# Mutating a helical minibinder against cytidine deaminase

The target is a gammaproteobacterial cytidine deaminase: MSINYQTILAAMPKTLAKSLAARLEQPFYGQFTAAERETLEQQSGLVDHDLLLALLPLAAEFAYTPVSGFNVGAIAVGESGSLYFGANMELPQQTLFHSVHGEQSAISHAWLAGEKSISDIVVNASPCGHCRQFMNELTTPKELQITLPNEGSKSLSHYLPYAFGPKNLGISYGLMSAPALPLTIESADELVQLALGHAQASYAPYSKSPAAVVLETEDGQHFCGRYAENAAFNPSLPPMQMALNAMMLKQVPFTSIQRALLIEAEAAEISQVRASKSALTSISNVELEVVFGHQE

The starting binder is an 80-residue miniprotein: GETPAEQLSEQLEAYMQEVLEYAEDTGFDDLDEYLEEFMPQYGIIARLAFGNPELSDDEVVRIILMFADEFIGEVEEMLN

Computed backbone of the complex, before any changes:
């Protein structure tokens, strides 16, 4: 109901539109498994980057842009071969500092789905400096490939030749593949335990300040976000924004949130409390619950 | 004395403090929120950069300049 597929399909190559129309009769939340990708390739005759570039308008339709009206779609290719859509998200009555960029959205989508790395990202516009720096936080054995319409594929080092990242600060790992951060909480609350697992899996190598958010909807769905710290700071992704972006990608209305929980370390050098309350207040009347854990 | 990186770091910190005073004086909540998050992060990165013997003086200067550019750009965007 939220996305009008007819307009998007009409603008696509006809063979892809047919294959997608069949797939879109089932619920679609911005992910194609490797098997679904293979089926689309076989039925459309579009493969690899040609398929991904043709899918970008569909990814951009997931965007939430009440401030700018400018939609950016992105598709990340996980190590499994699965495709993860991302789209930008702006929060009403907040500065764009609180927004989520399409590339951040796609990478977060893959990370929350369990991918440990991505090989490619496809985006409908040249990545801005914040997105280039965000992508530079990843650990990959090969240079990440970035594909744009009309420009082919180029490595991240083409876009960020004087990169500053985790290795410059003595960190040997990166986003999506970092070791777990220590954090403990004694609680029988299942939502607290879910958030704790995501906080331990969050990425905060510089501040050592793990954090995660879990949102629960009225029908019992859970949406998680992890802090994703960046060496340059401004590209960092707060856990509330990640959790809200996950709701956006699944087309679940923010008005359905009935419980919002933030886990972070007691006396954390970087706290997510103020930013999480601010972001939540922009879209919900639900009060943020905060639980503090202990680090060893 | 002071190295070029140390001088630049002091200049950036002084500028951040001036922006903080402006945010407090005018009640600009979005800028105040940004400063509350940015200033501690810069402190952490500066501590790591100055404490890393494998970084040359020029590399530390480059790190500080990157943070200065990020700070100035974000503040300018918020004020416009």
């Amino acid at each position: 109901m939220s996305i009008n597929y007819q307009t998007i399909l009409a603008a696509m190559p006809k063979t892809l539109a047919k294959s997608l129309a069949a797939r879109l009769e089932q619920p679609f939340y911005g992910q194609f498994t490797a098997a679904e990708r293979e089926t689309l390739e076989q039925q459309s005759g579009l493969v690899d980057h040609d398929l991904l570039l043709a899918l970008l308008p569909l990814a951009a339709e997931f965007a939430y842009t009440p401030v700018s009206g400018f939609n950016v779609g992105a598709i990340a290719v996980g190590e499994s071969g699965s495709l993860y859509f991302g789209a930008n998200m702006e929060l009403p009555q907040q500065t764009l500092f609180h927004s989520v960029h399409g590339e951040q959205s796609a990478i977060s989508h893959a990370w929350l789905a369990g991918e440990k790395s991505i090989s490619d990202i496809v985006v409908n516009a040249s990545p801005c400096g914040h997105c280039r720096q965000f992508m530079n936080e990843l650990t990959t054995p090969k240079e990440l490939q970035i594909t744009l319409p009309n420009e082919g594929s180029k490595s991240l080092s083409h876009y960020l030749p004087y990169a500053f990242g985790p290795k410059n600060l003595g960190i040997s790992y990166g986003l999506m593949s970092a070791p777990a951060l220590p954090l403990t909480i004694e609680s029988a609350d299942e939502l607290v335990q879910l958030a704790l697992g995501h906080a331990q899996a969050s990425y905060a190598p510089y501040s050592k300040s793990p954090a995660a958010v879990v949102l629960e909807t009225e029908d019992g769905q859970h949406f998680c976000g992890r802090y994703a710290e960046n060496a340059a700071f401004n590209p960092s992704l707060p856990p509330m924004q990640m959790a809200l972006n996950a709701m956006m990608l699944k087309q679940v209305p923010f008005t359905s949130i009935q419980r919002a929980l933030l886990i972070e370390a007691e006396a954390a050098e970087i706290s997510q409390v103020r930013a999480s309350k601010s972001a939540l207040t922009s879209i919900s009347n639900v009060e943020l619950e905060v639980v503090f854990g202990h680090q060893e | 004395g002071e190295t070029p990186a140390e001088q630049l770091s002091e200049q950036l910190e002084a500028y951040m403090q001036e922006v903080l005073e402006y945010a407090e004086d005018t009640g600009f909540d979005d800028l105040d929120e940004y400063l509350e998050e940015f200033m501690p992060q810069y402190g952490i990165i500066a501590r790591l950069a100055f404490g890393n013997p494998e970084l040359s003086d020029d590399e530390v200067v480059r790190i500080i300049l990157m943070f200065a550019d990020e700070f100035i750009g974000e503040v300018e965007e918020m004020l416009n």

The binder meets the target with its second and third helices. The site includes exposed aromatics (Phe97, Phe164, Tyr206 and Phe233), the polar His130 and Asn234, and charged residues such as Glu269 and Arg274. All mutations are in the binder, and any residue numbered above 80 belongs to the target. Every structure and every effect on binding here comes from a model's scored predictions, with nothing measured.

## 1. E33L

Glu33, on helix 2, rests against the target's Arg274. With leucine there, the mutant is superior by the score and becomes the current lead.

Leu33 keeps Arg274 and adds Ala275, so a nonpolar side chain probably suits this spot beside the arginine's aliphatic stem. Elsewhere, Gln41 and Asn52 gain hydrogen bonds to the target's backbone, while Phe67 leaves Phe233.

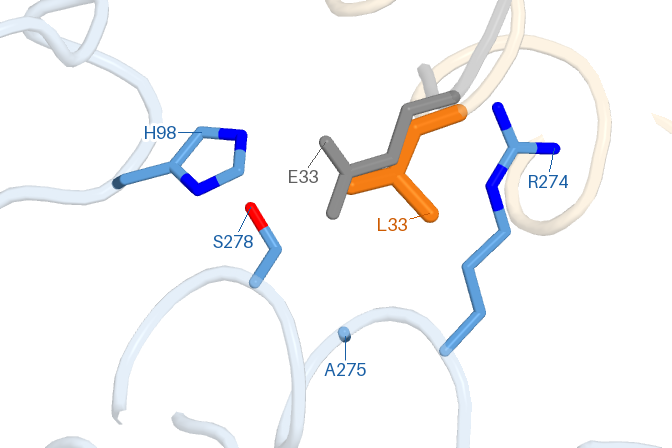
E33L near His98, Arg274, Ala275 and Ser278, with the old side chain gray, the new one orange and target residues blue. The close-ups each come from a single predicted structure, whose polar contacts are dashed; some don't hold up in repeat predictions, and the text doesn't count them.

## 2. L48S, M66I and E74Y

Leu48 lies against Leu169 and Tyr206, Met66 against Phe164, and Glu74 against Phe97. The mutant comes out far behind in the prediction.

Ile66 and Tyr74 keep their partners, and Tyr74 adds a hydrogen bond to Thr95, but Ser48 only grazes Leu169. Glu70 also loses its bond to His130, and Met78 leaves Phe97. Lost hydrophobic cover at 48 is one plausible cause among several.

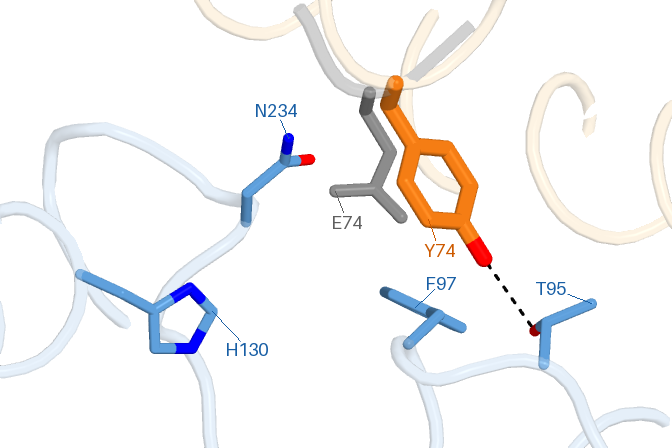
E74Y with Thr95, Phe97, His130 and Asn234.

## 3. E70F

Glu70, on helix 3, hydrogen-bonds to His130 and Asn234. Phenylalanine in its place is markedly inferior by the score.

The ring reaches Gln133, Ala232, Asn234 and Pro235, and the backbone bond to Asn234 survives, but both side-chain hydrogen bonds go, as does Asp32's salt bridge to Arg274. Extra packing apparently cannot replace a carboxylate in this polar niche.

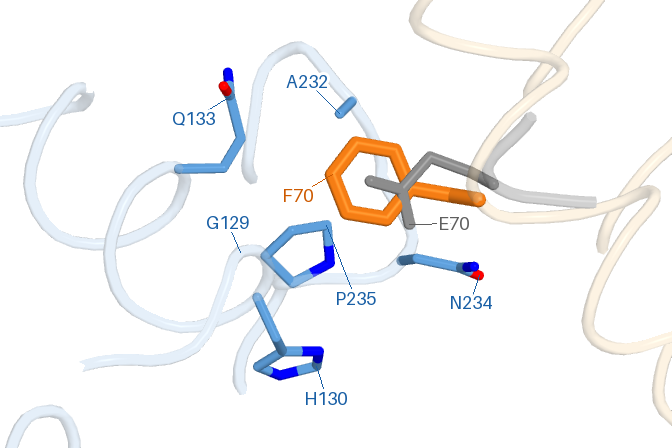
E70F among His130, Gln133, Ala232, Asn234 and Pro235.

## 4. L55F, M66P and E70K

Leu55, in a loop, brushes Asn168; Met66 sits on Phe164; Glu70 bonds to His130 and Asn234. The prediction puts this mutant far behind.

The binder shifts its pose. Phe55 and the N-terminal Leu8 find Phe164, but Pro66 and Lys70 make no lasting contact, and Tyr34 loses Phe233 and Asn234. A proline within helix 3 and a charge reversal at 70 could each be responsible.

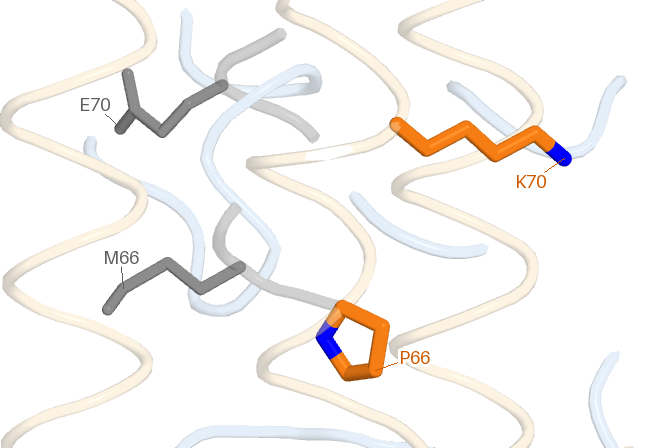
E70K and M66P, with the old binder laid onto the new pose and no target residue near enough to draw.

## 5. E36D, E37K and I63N

Glu36 forms a salt bridge with Arg274, Glu37 leans on Phe233, and Ile63 contacts Phe164. By the score, the mutant is greatly inferior.

The model cannot place it reliably, so there are no new contacts to read. A shorter acid, a positive charge near Arg274 and an amide against Phe164 are all suspects.

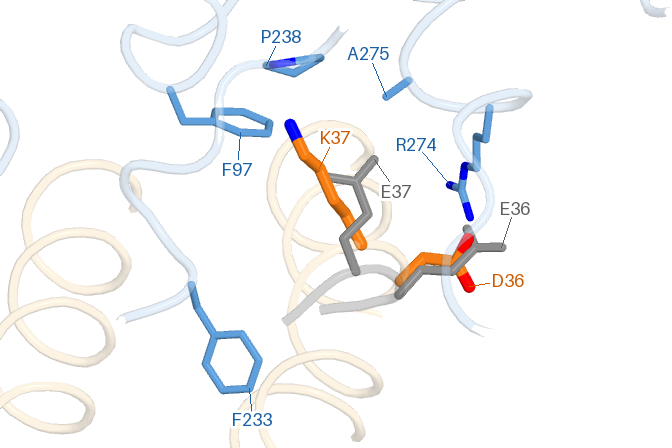
E37K and E36D near Phe97, Phe233 and Arg274.

## 6. I45E

Ile45, on helix 2, nestles against Leu169 and Tyr206. The glutamate mutant falls far behind in the prediction.

This one change leaves the binder without a dependable pose. The likely reason is the cost of burying a charge against a hydrophobic surface.

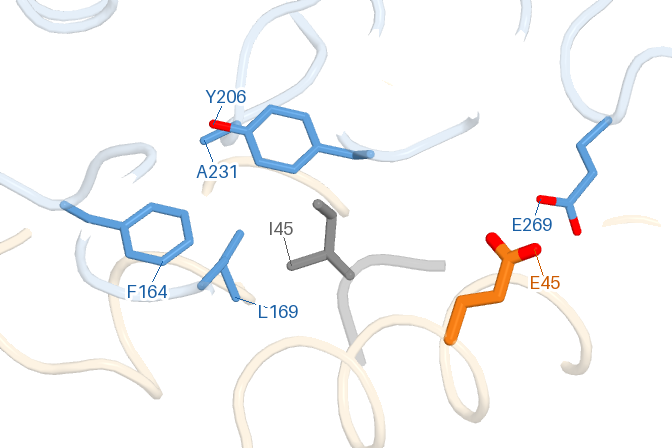
I45E laid onto the earlier design's pose, near Phe164, Leu169, Tyr206 and Ala231.

## 7. I63V

Ile63, on helix 3, touches Phe164. The valine mutant is about level by the score, and the current lead stays.

Val63 still reaches the ring, suggesting that isoleucine's extra carbon matters little.

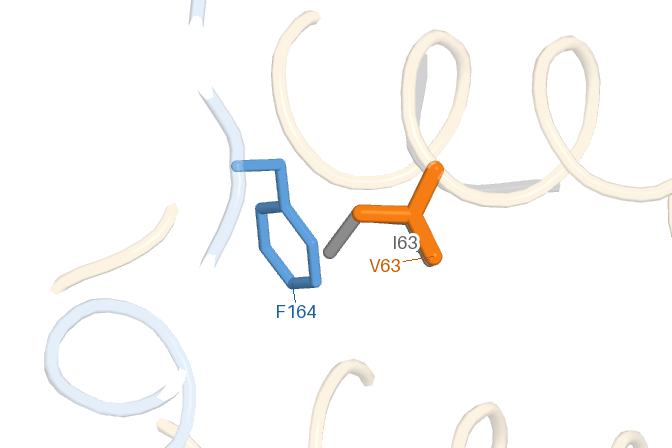
I63V beside Phe164.

## 8. L33M, Y34M and I45E

Leu33 covers Arg274 and Ala275, and Ile45 covers Leu169 and Tyr206. Tyr34 contacts Phe97 and Phe233 and hydrogen-bonds to Asn234. Together the mutations come out far behind in the prediction.

No trustworthy pose emerges. Since I45E does that alone, we learn little about the two methionines.

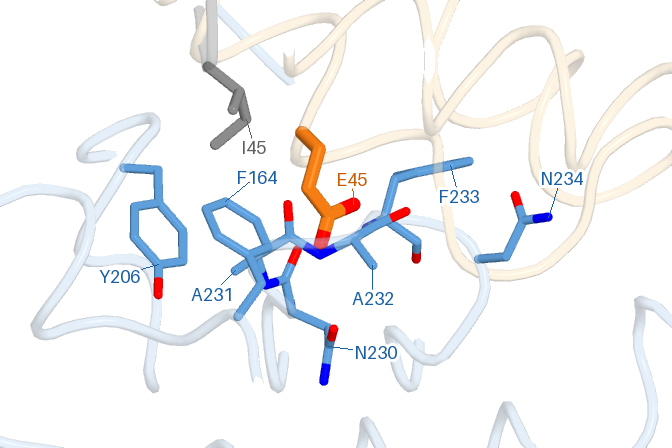
I45E laid onto the earlier design's pose, near Phe164, Tyr206, Ala231 and Phe233.

## 9. D30N, F38M and E74Y

Asp30 touches Thr95, Phe38 meets Phe233, and Glu74 lies on Phe97. This combination is inferior by a wide margin in the score.

Asn30 and Met38 keep their partners, but Tyr74 leaves Phe97 and only skims Thr95 and Asn234. As in mutant 2, Glu70 loses His130 and Met78 loses Phe97. The bulky tyrosine may unsettle this end of helix 3, though it is not tested alone.

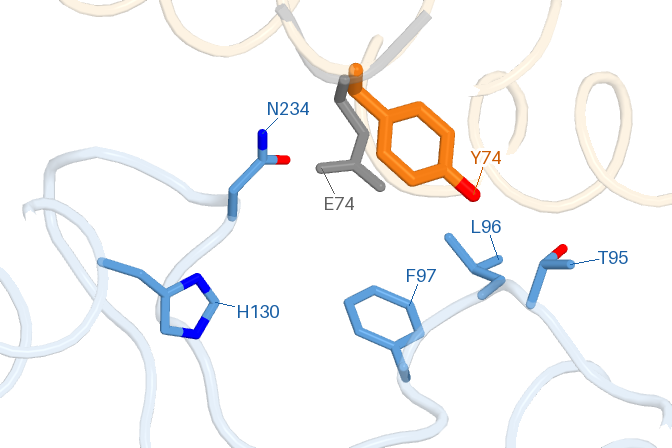
E74Y with Thr95, Leu96, Phe97, His130 and Asn234.

## 10. D32E, D58E and E74M

Asp32 pairs with Arg274, Asp58 has no steady target partner, and Glu74 touches Phe97. The mutant comes out behind in the prediction.

Met74 stays on Phe97 and Glu58 remains uninvolved. Glu32, however, drops the salt bridge, and Leu33 slips off Ala275. The longer acid may fit poorly beside Arg274.

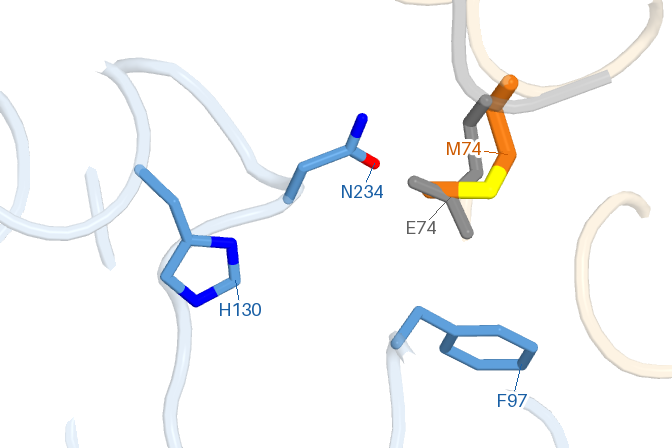
E74M near Phe97, His130 and Asn234.

## 11. I63T

Ile63 again starts against Phe164. With threonine, the mutant is far inferior by the score.

Thr63 still touches the ring, while Glu70 loses its bond to His130. Threonine is nearly the shape of the tolerated valine, so the hydroxyl is the likely problem: this position seems to need a nonpolar side chain.

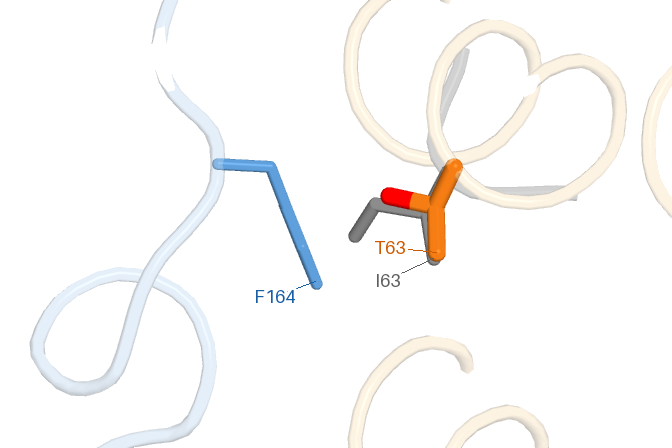
I63T beside Phe164.

## 12. E37F, F38N and I44Q

Glu37 and Phe38 both contact Phe233, and Ile44 lies against Tyr206, Ser207 and Glu269. The prediction leaves the mutant far behind.

Its placement is too uncertain to interpret. Swapping two hydrophobic side chains for amides could weaken helix 2's packing, but Phe37 cannot be cleared either.

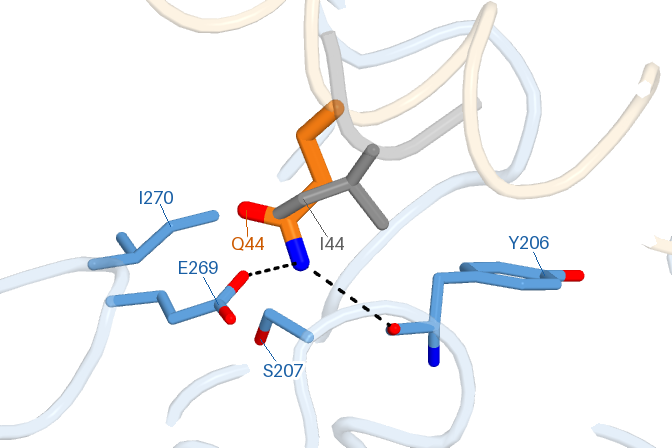
I44Q with Tyr206, Ser207, Glu269 and Ile270.

## 13. D30M, E37Q and E74M

Asp30 rests on Thr95, Glu37 on Phe233, and Glu74 on Phe97. The mutant comes out ahead in the prediction, and all three mutations join E33L in the current lead.

Met30 reaches His98, and Met74 keeps Phe97. Gln37 holds Phe233, adds Ile270 and hydrogen-bonds to the backbone of Ser271. Trading three acids for neutral residues may make this face easier to bury. No single mutation can take the credit, particularly as E74M also appears in the inferior mutant 10.

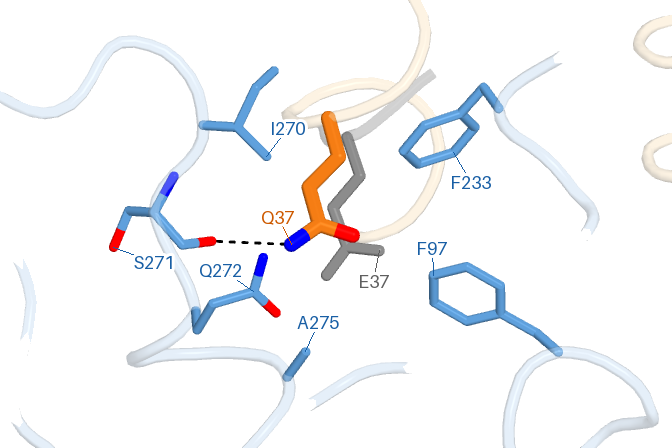
E37Q near Phe233, Ile270 and Ser271.

## 14. Q41A, F67M and E77Q

Gln41 contacts Glu229 and Phe233 and bonds to the backbone of Asn230. Phe67 lies on Ala231 and Ala232, and Glu77 on Leu96. The mutant is superior by the score and takes over as the current lead.

Ala41 retains only Phe233, Met67 spans Phe164 and Ala232, and Gln77 stays on Leu96. Ile45 now reaches Ala231, Glu70 touches Ala232, and Asp29 gains a salt bridge to Arg274. Slimmer side chains at 41 and 67 may let the helices settle better, despite the lost hydrogen bond, although their effects are not separated.

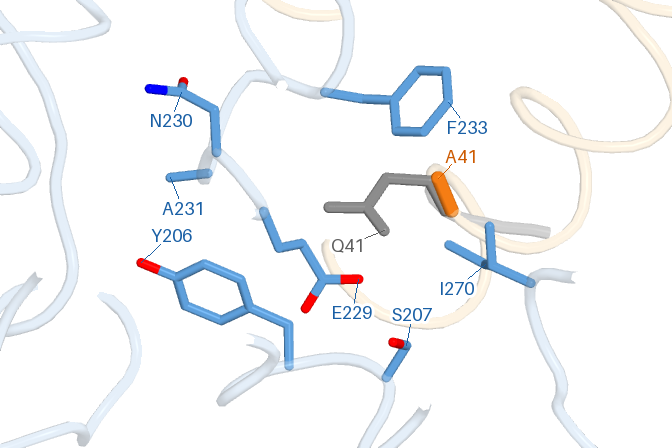
Q41A near Glu229, Asn230, Ala231 and Phe233.

## 15. L33N, I44F and Q77E

Leu33 touches Arg274 and Ala275; Ile44 touches Tyr206, Ser207 and Glu269; Gln77 touches Leu96. In the prediction, the mutant comes out behind.

Asn33 loses Ala275, Phe44 trades Glu269 for Glu229, and Glu77 hardly reaches Leu96. Met67 also leaves Phe164. The thinner nonpolar packing may outweigh a new salt bridge from Arg47 to Glu269.

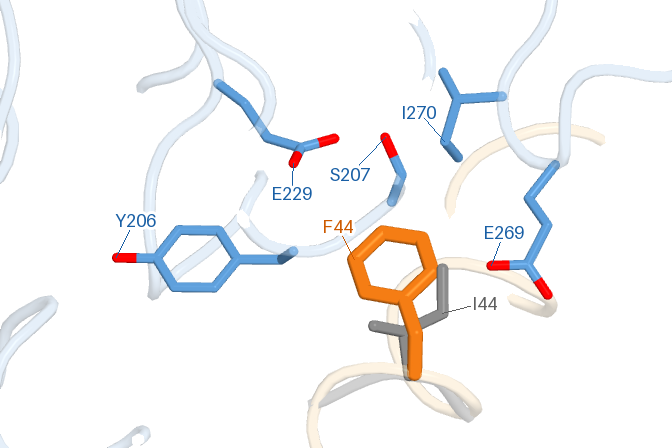
I44F with Tyr206, Ser207, Glu229 and Glu269.

## 16. Y34M, E70Q and F71Y

Tyr34 contacts Phe97 and hydrogen-bonds to Asn234, Glu70 bonds to His130 and Asn234, and Phe71 just reaches Asn234. The score finds this mutant far inferior.

Met34 keeps only Phe97, Gln70 holds Asn234 but loses His130, and Tyr71 has no stable partner. The Asp29 salt bridge and Met67's contact with Phe164 also disappear. Damage to the hydrogen bonds around His130 and Asn234 is a likely cause, consistent with the other substitutions at 70.

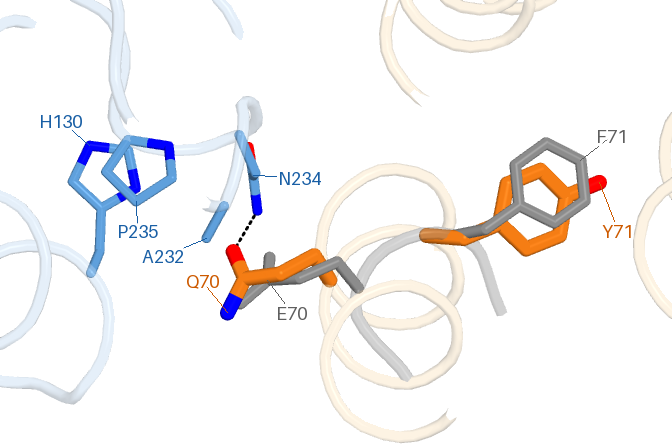
E70Q and F71Y near His130, Ala232, Asn234 and Pro235.

## What this target wants from a binder

The best design overall is mutant 14, carrying D30M, E33L, E37Q, Q41A, F67M, E74M and E77Q. Its modelled interface is confident, and it is far superior to the start by the score.

Its sequence is: GETPAEQLSEQLEAYMQEVLEYAEDTGFDMLDLYLEQFMPAYGIIARLAFGNPELSDDEVVRIILMMADEFIGMVEQMLN

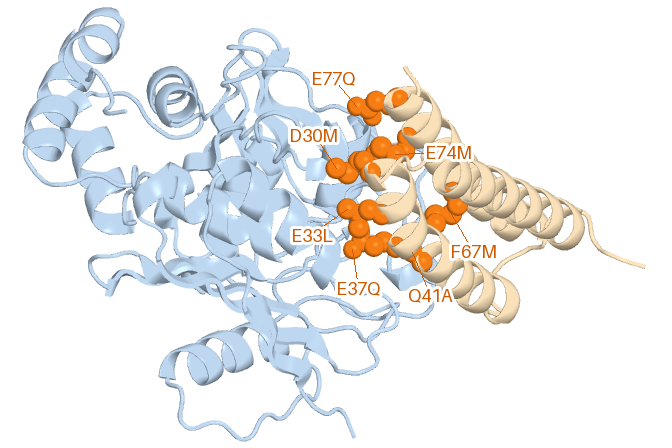
The final complex, with the target pale blue, the binder pale orange and side chains that differ from the start as orange spheres.

The predictions favor hydrophobic residues at binder positions 45 and 48 against Leu169 and Tyr206, and at 63, 66 and 67 against Phe164. Single mutations support this directly at 45 and at 63, where isoleucine or valine serves. They also favor keeping Glu70 for His130 and Asn234, probably supported by Tyr34. At Arg274, the preferred arrangement is Leu33 for packing, with acids at 29, 32 and 36.

Around Phe233, the best design uses Gln37, Phe38 and a small Ala41, with Ile44 on Tyr206 and neutral residues at 30, 74 and 77. These choices are less certain because they are tested only in combinations.

The predictions argue against a charge at 45, a polar side chain at 63 and replacing Glu70, and more tentatively against tyrosine at 74 or proline within helix 3.